A nanobody against a Mumia nuclear transport factor 2 family protein

The target was a nuclear transport factor 2 family protein from Mumia, possibly a single domain of it.

Target sequence: MTQSTATSYDTLLSDYLAFWNETDADLRATIAERTFAPGVTYVDPQAEVSGREALSELVGAVHQQLPGARFSPGDLVDGHHDVLRFTWNLGPEGAPDTIVGADVALLTPEGRMSHIVGFIDRAPRA

Starting nanobody: QVQLVETGGGLVQPGGSLRLSCTASGFTIKFLNATWYRQAPGKQRELVAVIRSKDGSTNYTDSVRGRFTISRDNTKNMVYLQMNSLKPEDTAVYYCNVGFQLSWGQGTQVTVSS

Predicted structure:
């Protein structure tokens, strides 16, 4: 495992999940400034956005759709060079792993996420 | 309350047209992809059409390409499916999906019959 010179992978994941869990748009914007490159790109099966503001608005829409749900870290955090991959859970207090996913993030030299690609590994089936 | 409600189904003769609507309440659809699915009796649910939030690009399953058009109106928080040249094999319950749906709604029944 290769450590970055500025920020640990665990700290990056913590900031990323704090961003996704913050329902206050002003506080979420503050977290975004330390976490993402200004031109960050984000794609998952349900959405594709660019820029800190659009990503913050997407997070707001997800909280509207899934009120009370929270993101939590999964079992994997791994990285090398300027690449970070990790797993996460999303769900309400009684079922925190209702949705399970994995993301890969590319990092800038300053340790901010510049490109994020997400996958859903498990979700409730209708 | 978070809801997706499908409407606009009905009984129509072969060659006819219907327009389905999906009304979202309690969340904004602006940044989310939208998909129509259908399920015929005794069949698995199948994807019909998708419209992406990024650029409004669309894709269709082969059996409906050229006959169905998916569209969205983000200001009204709605997704539509225009179905033209309907065939008996289009008979199904049609379901809308937008973003992270944990369960299916009731859907809207489309029946194409003489």
């Amino acid at each position: 495992m290769t450590q970055s010179t500025a920020t640990s992978y665990d700290t990056l994941l913590s900031d990323y999940l704090a961003f996704w869990n913050e329902t206050d748009a002003d506080l979420r914007a503050t977290i975004a400034e330390r976490t993402f490159a200004p031109g960050v790109t984000y794609v998952d099966p349900q959405a594709e956005v660019s820029g800190r503001e659009a990503l913050s608005e997407l997070v707001g829409a997800v909280h509207q759709q899934l009120p009370g749900a929270r993101f939590s870290p999964g079992d994997l955090v791994d990285g090398h060079h300027d690449v970070l991959r990790f797993t996460w859970n999303l769900g309400p207090e009684g079922a925190p792993d209702t949705i399970v996913g994995a993301d890969v993030a590319l990092l800038t030299p300053e340790g901010r996420m510049s490109h994020i690609v997400g996958f859903i590994d498990r979700a409730p089936r209708a | 309350q978070v809801q997706l409600v499908e409407t606009g189904g009905g009984l129509v003769q072969p060659g006819g047209s219907l327009r389905l609507s999906c009304t979202a309440s309690g969340f904004t659809i602006k940044f989310l992809n939208a998909t129509w699915y259908r399920q015929a009796p005794g069949k698995q649910r199948e994807l019909v059409a998708v419209i992406r939030s990024k650029d409004g690009s669309t894709n269709y399953t082969d059996s409906v390409r050229g006959r169905f058009t998916i569209s969205r109106d983000n200001t009204k928080n709605m997704v539509y499916l225009q179905m033209n040249s309907l065939k008996p094999e289009d008979t199904a319950v049609y379901y809308c999906n937008v973003g992270f749906q944990l369960s299916w709604g009731q859907g809207t029944q489309v029946t194409v019959s003489s």

The site combined a helical face from A54 to Q65, the adjoining L66, a strand and loop segment from D44 to S50, and residues including I99, I120 and P124. Numbering is sequential along each chain and follows no antibody scheme. All structures and binding effects here were computed rather than measured. Each candidate carried one binder mutation and was compared with the reference, the best design up to that point.

1. With G to R at position 99, the complex was predicted to be far looser than with the starting design. This CDR3 glycine had only grazed target Q46 and Q65, and the candidate could not be placed reliably. There may have been no room for arginine.

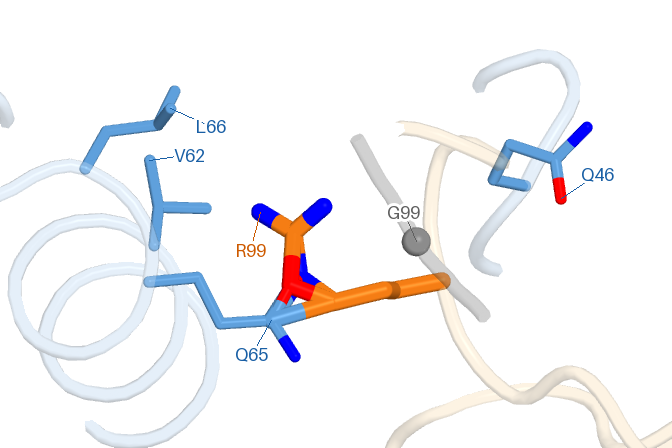
G to R at position 99 near target Q46, V62, Q65 and L66, with the old side chain gray, the new one orange and target residues blue. In every panel, a dashed line is a polar contact in that particular model; the description keeps to bonds found in a majority of the models.

2. The candidate with N to L at position 33 was expected to associate about as readily as the reference, and was not kept. In CDR1, leucine preserved the packing and backbone pairing with target Q46 but lost asparagine's hydrogen bond to the P45 backbone. Binder K30 gained a salt bridge to target E57, perhaps offsetting this and the lost links from binder T28 and K54 to target Q64 and E48.

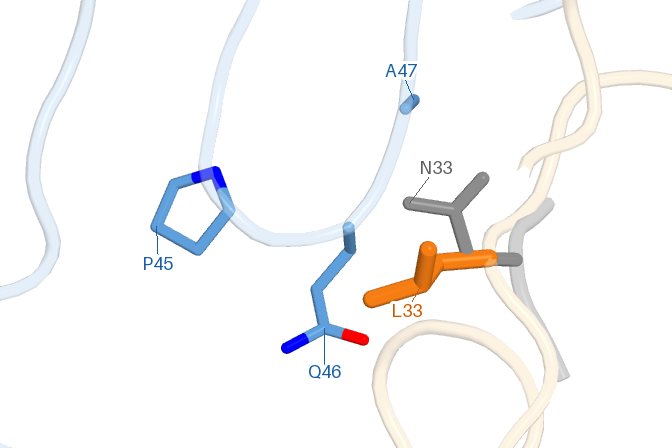
N to L at position 33, beside target P45, Q46 and A47.

3. L to G at position 102 gave a far weaker predicted binder. The CDR3 leucine had rested against target L66 and P124, and without it no dependable pose emerged, suggesting that this hydrophobic contact helped anchor the loop.

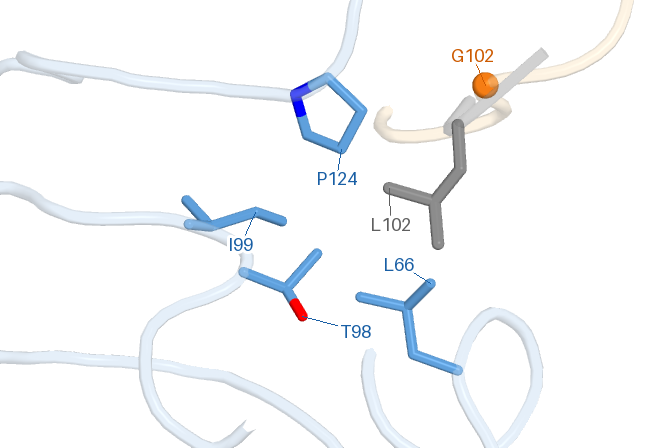
L to G at position 102, with target L66, T98, I99 and P124.

4. With F to Y at position 31, the modelled complex was tighter, and this candidate became the reference. Tyrosine kept the CDR1 ring's contacts with target V49, E57 and L58, reached A54, and hydrogen-bonded to E57. Its hydroxyl plausibly suited the acidic edge of this nonpolar patch.

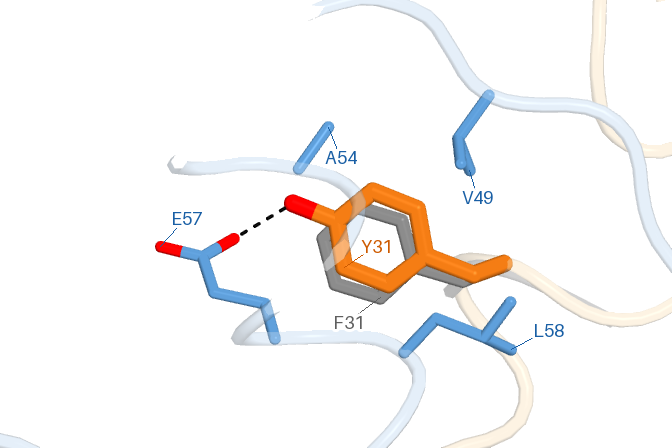
F to Y at position 31, among target V49, A54, E57 and L58.

5. The candidate with L to D at position 32 was predicted to associate far less readily. The CDR1 leucine had brushed target Q46, A47, L58 and Q65, whereas aspartate left the binding pose uncertain. Burying a charge near nonpolar residues was probably costly.

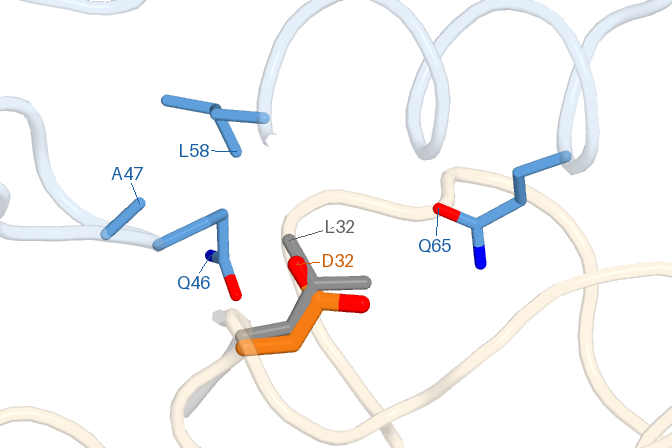
L to D at position 32, laid onto the earlier design's pose, with target Q46, A47, L58 and Q65.

6. L to F at position 32 made a stronger predicted binder and was carried forward. Where leucine had made only marginal contact, the ring lay against L58, A61 and V62 of the target helix, apparently filling that hydrophobic surface better. Binder Q101 also gained a hydrogen bond to target R125.

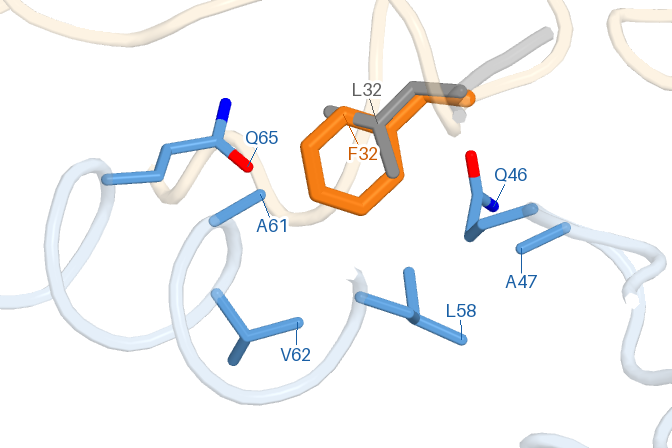
L to F at position 32, with target residues including L58, A61 and V62.

7. With V to Q at position 98, the complex was computed to be looser. Both residues hydrogen-bonded to target Q65 through the CDR3 backbone, so the contacts did not explain the loss.

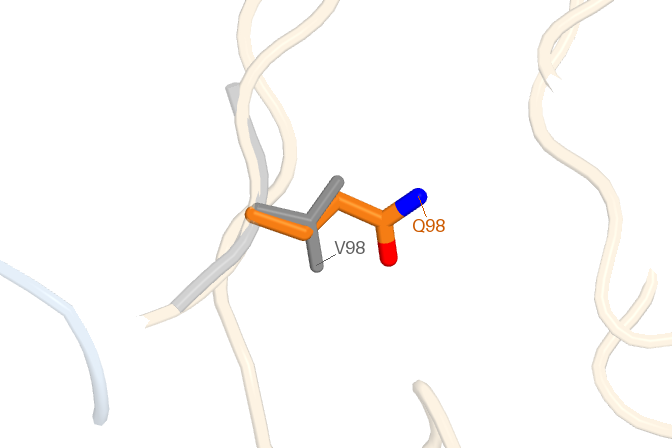
V to Q at position 98, with no target residue close enough to draw.

8. The candidate with S to H at position 53 was expected to associate about as readily as the reference, and was set aside. The CDR2 serine had scarcely reached target E48, while histidine met A47 and hydrogen-bonded to the E48 backbone. Binder Y31 also picked up target A61, yet these additions brought no clear benefit.

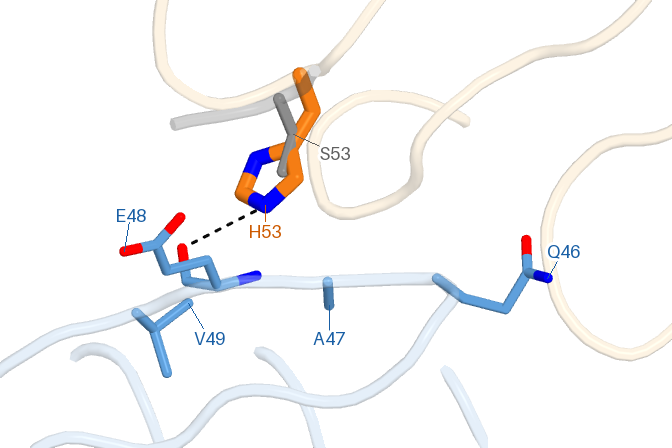
S to H at position 53, beside target Q46, A47, E48 and V49.

9. V to F at position 98 gave a weaker predicted binder. Its backbone hydrogen bond to target Q65 disappeared, as did links from binder T28 and N97 to target Q64 and R125, although binder F100 and W104 gained contacts with target L90 and A126. Taken with the glutamine result, this suggested that compact, branched valine supported the shape of CDR3.

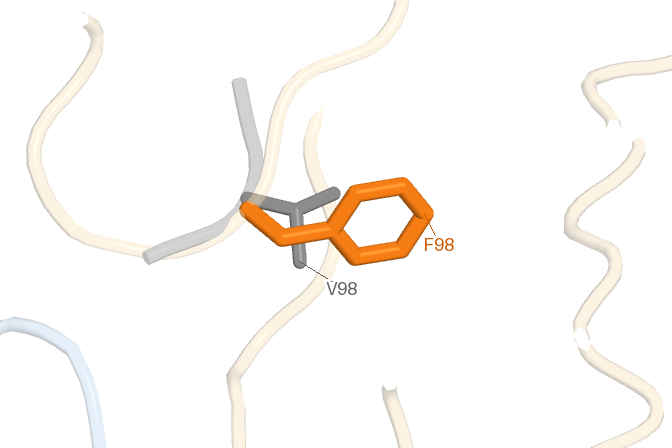
V to F at position 98, with no target residue within drawing range.

10. With Y to L at position 31, the complex was predicted to be tighter, making L31 with F32 the reference. Leucine still pressed against target E57 and L58 but gave up V49 and the hydrogen bond to E57. That bond was evidently dispensable, though the contacts did not show why leucine did better.

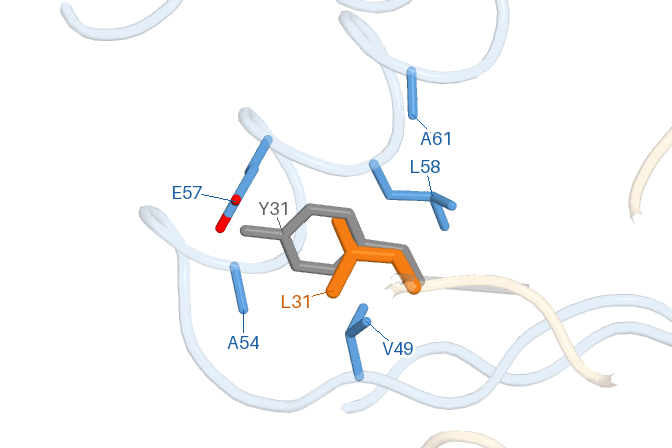
Y to L at position 31, among target V49, A54, E57, L58 and A61.

11. The candidate with R to Q at position 52 was modelled as associating about as readily as the reference, which stayed unchanged. Neither CDR2 residue held a steady contact with the target, which probably explained why removing the charge mattered little.

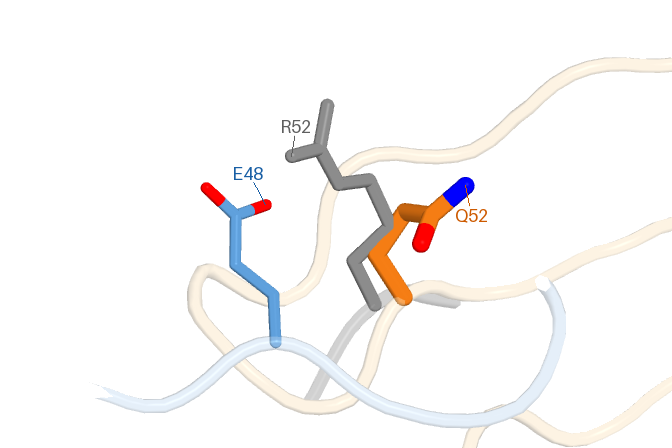
R to Q at position 52, with target E48.

12. G to H at position 99 produced a far weaker predicted binder. In the reference, the glycine backbone now hydrogen-bonded to target Q46. Histidine yielded no trustworthy pose, consistent with crowding where the loop approached the target.

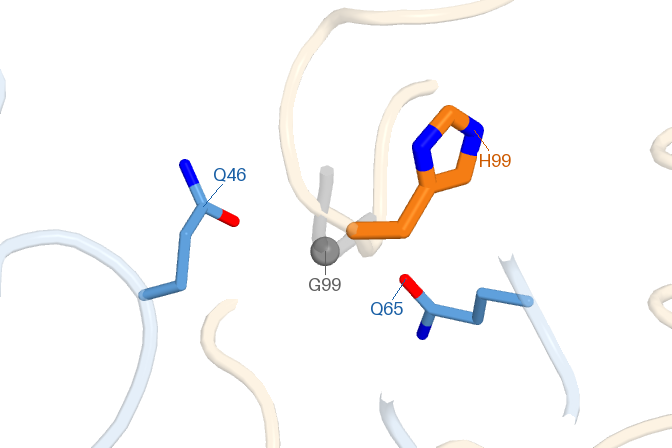
G to H at position 99, near target Q46 and Q65.

13. With L to D at position 102, the modelled complex was looser. Leucine had covered target L66, I99 and P124, whereas aspartate only skimmed P124. Like glycine, a short charged side chain seemed unable to satisfy this hydrophobic patch.

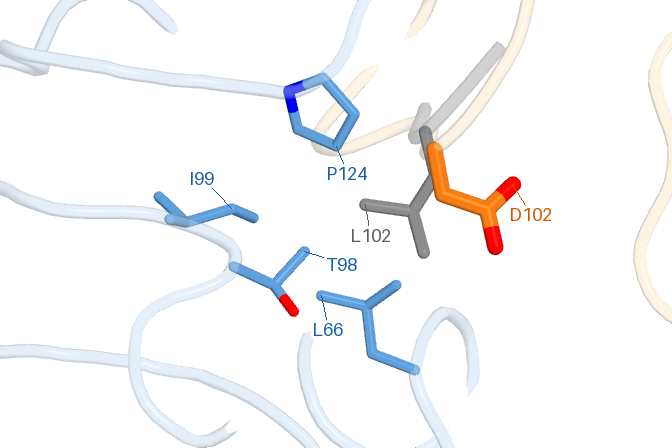
L to D at position 102, with target L66, T98, I99 and P124.

14. The candidate with G to A at position 99 was predicted to associate far less readily. The backbone hydrogen bond to target Q46 survived, leaving no lost contact to blame. Even a methyl group may have been too large, or the loop may have needed backbone angles that favor glycine.

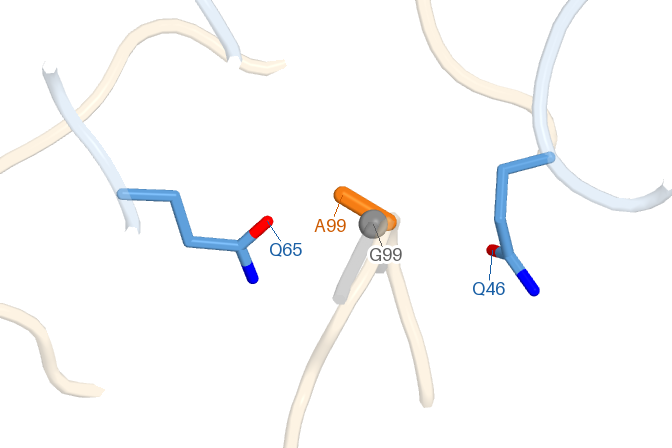
G to A at position 99, near target Q46 and Q65.

15. G to L at position 99 made a far weaker computed binder. Glycine had bonded to target Q46 through its backbone, but leucine gave no reliable placement. Four chemically different replacements had now fared badly, pointing to a constraint of space or backbone shape.

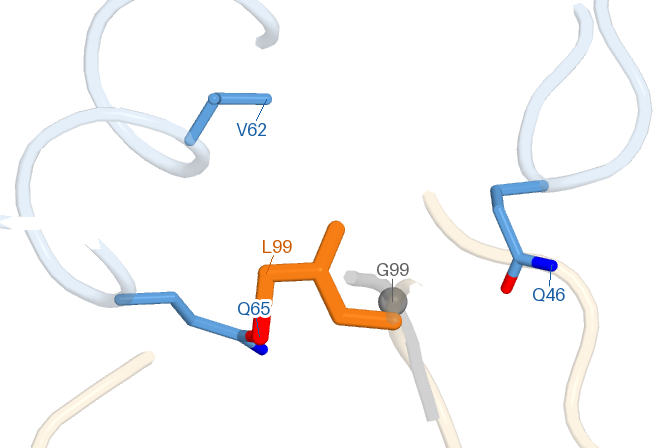
G to L at position 99, near target Q46, V62 and Q65.

16. With F to S at position 27, the complex was expected to be looser. The CDR1 ring had lain against target Q64 and Q65, while serine made only glancing contact with them and A61. New contacts from binder F32 to target Q65 and binder N97 to target Q46 apparently did not replace the ring's broad surface.

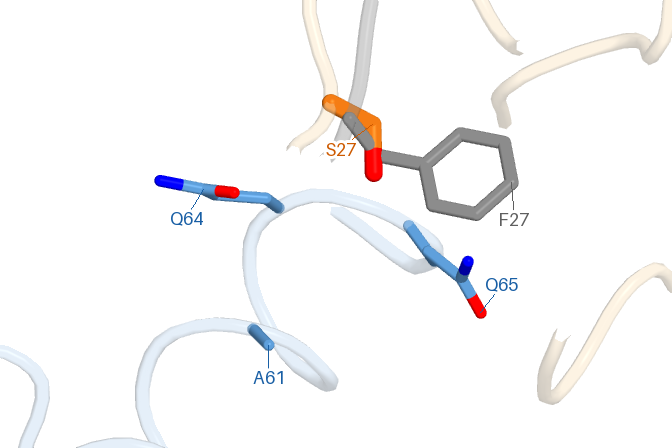
F to S at position 27, beside target A61, Q64 and Q65.

The best design was candidate 10, predicted to bind far better than the start, with a confidently modelled interface. Its net mutations were F to L at position 31 and L to F at position 32.

Final nanobody: QVQLVETGGGLVQPGGSLRLSCTASGFTIKLFNATWYRQAPGKQRELVAVIRSKDGSTNYTDSVRGRFTISRDNTKNMVYLQMNSLKPEDTAVYYCNVGFQLSWGQGTQVTVSS

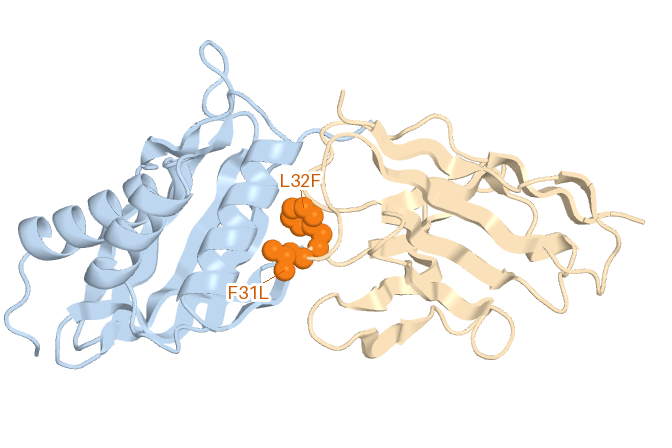
The final complex, with the target pale blue, the binder pale orange and side chains that differ from the start as orange spheres.

The predictions favored a binder that laid hydrophobic CDR1 side chains along the target helix: F27 against Q64 and Q65, L31 against E57 and L58, and F32 against L58, A61 and V62. At position 31, leucine outranked tyrosine, which had outranked phenylalanine before position 32 changed.

In CDR3, they favored V98 and G99, whose backbones bonded to target Q65 and Q46, and the nonpolar L102 over target L66, I99 and P124. Binder F100 contacted target Q46, V62, L66, I99 and I120, and binder T28 bonded to target Q64, but neither was varied. The mutations tried at binder positions 33, 52 and 53 made little difference. The predictions argued against replacing glycine at 99, placing aspartate at 32 or 102, shrinking the side chains at 27 or 102, and enlarging the one at 98.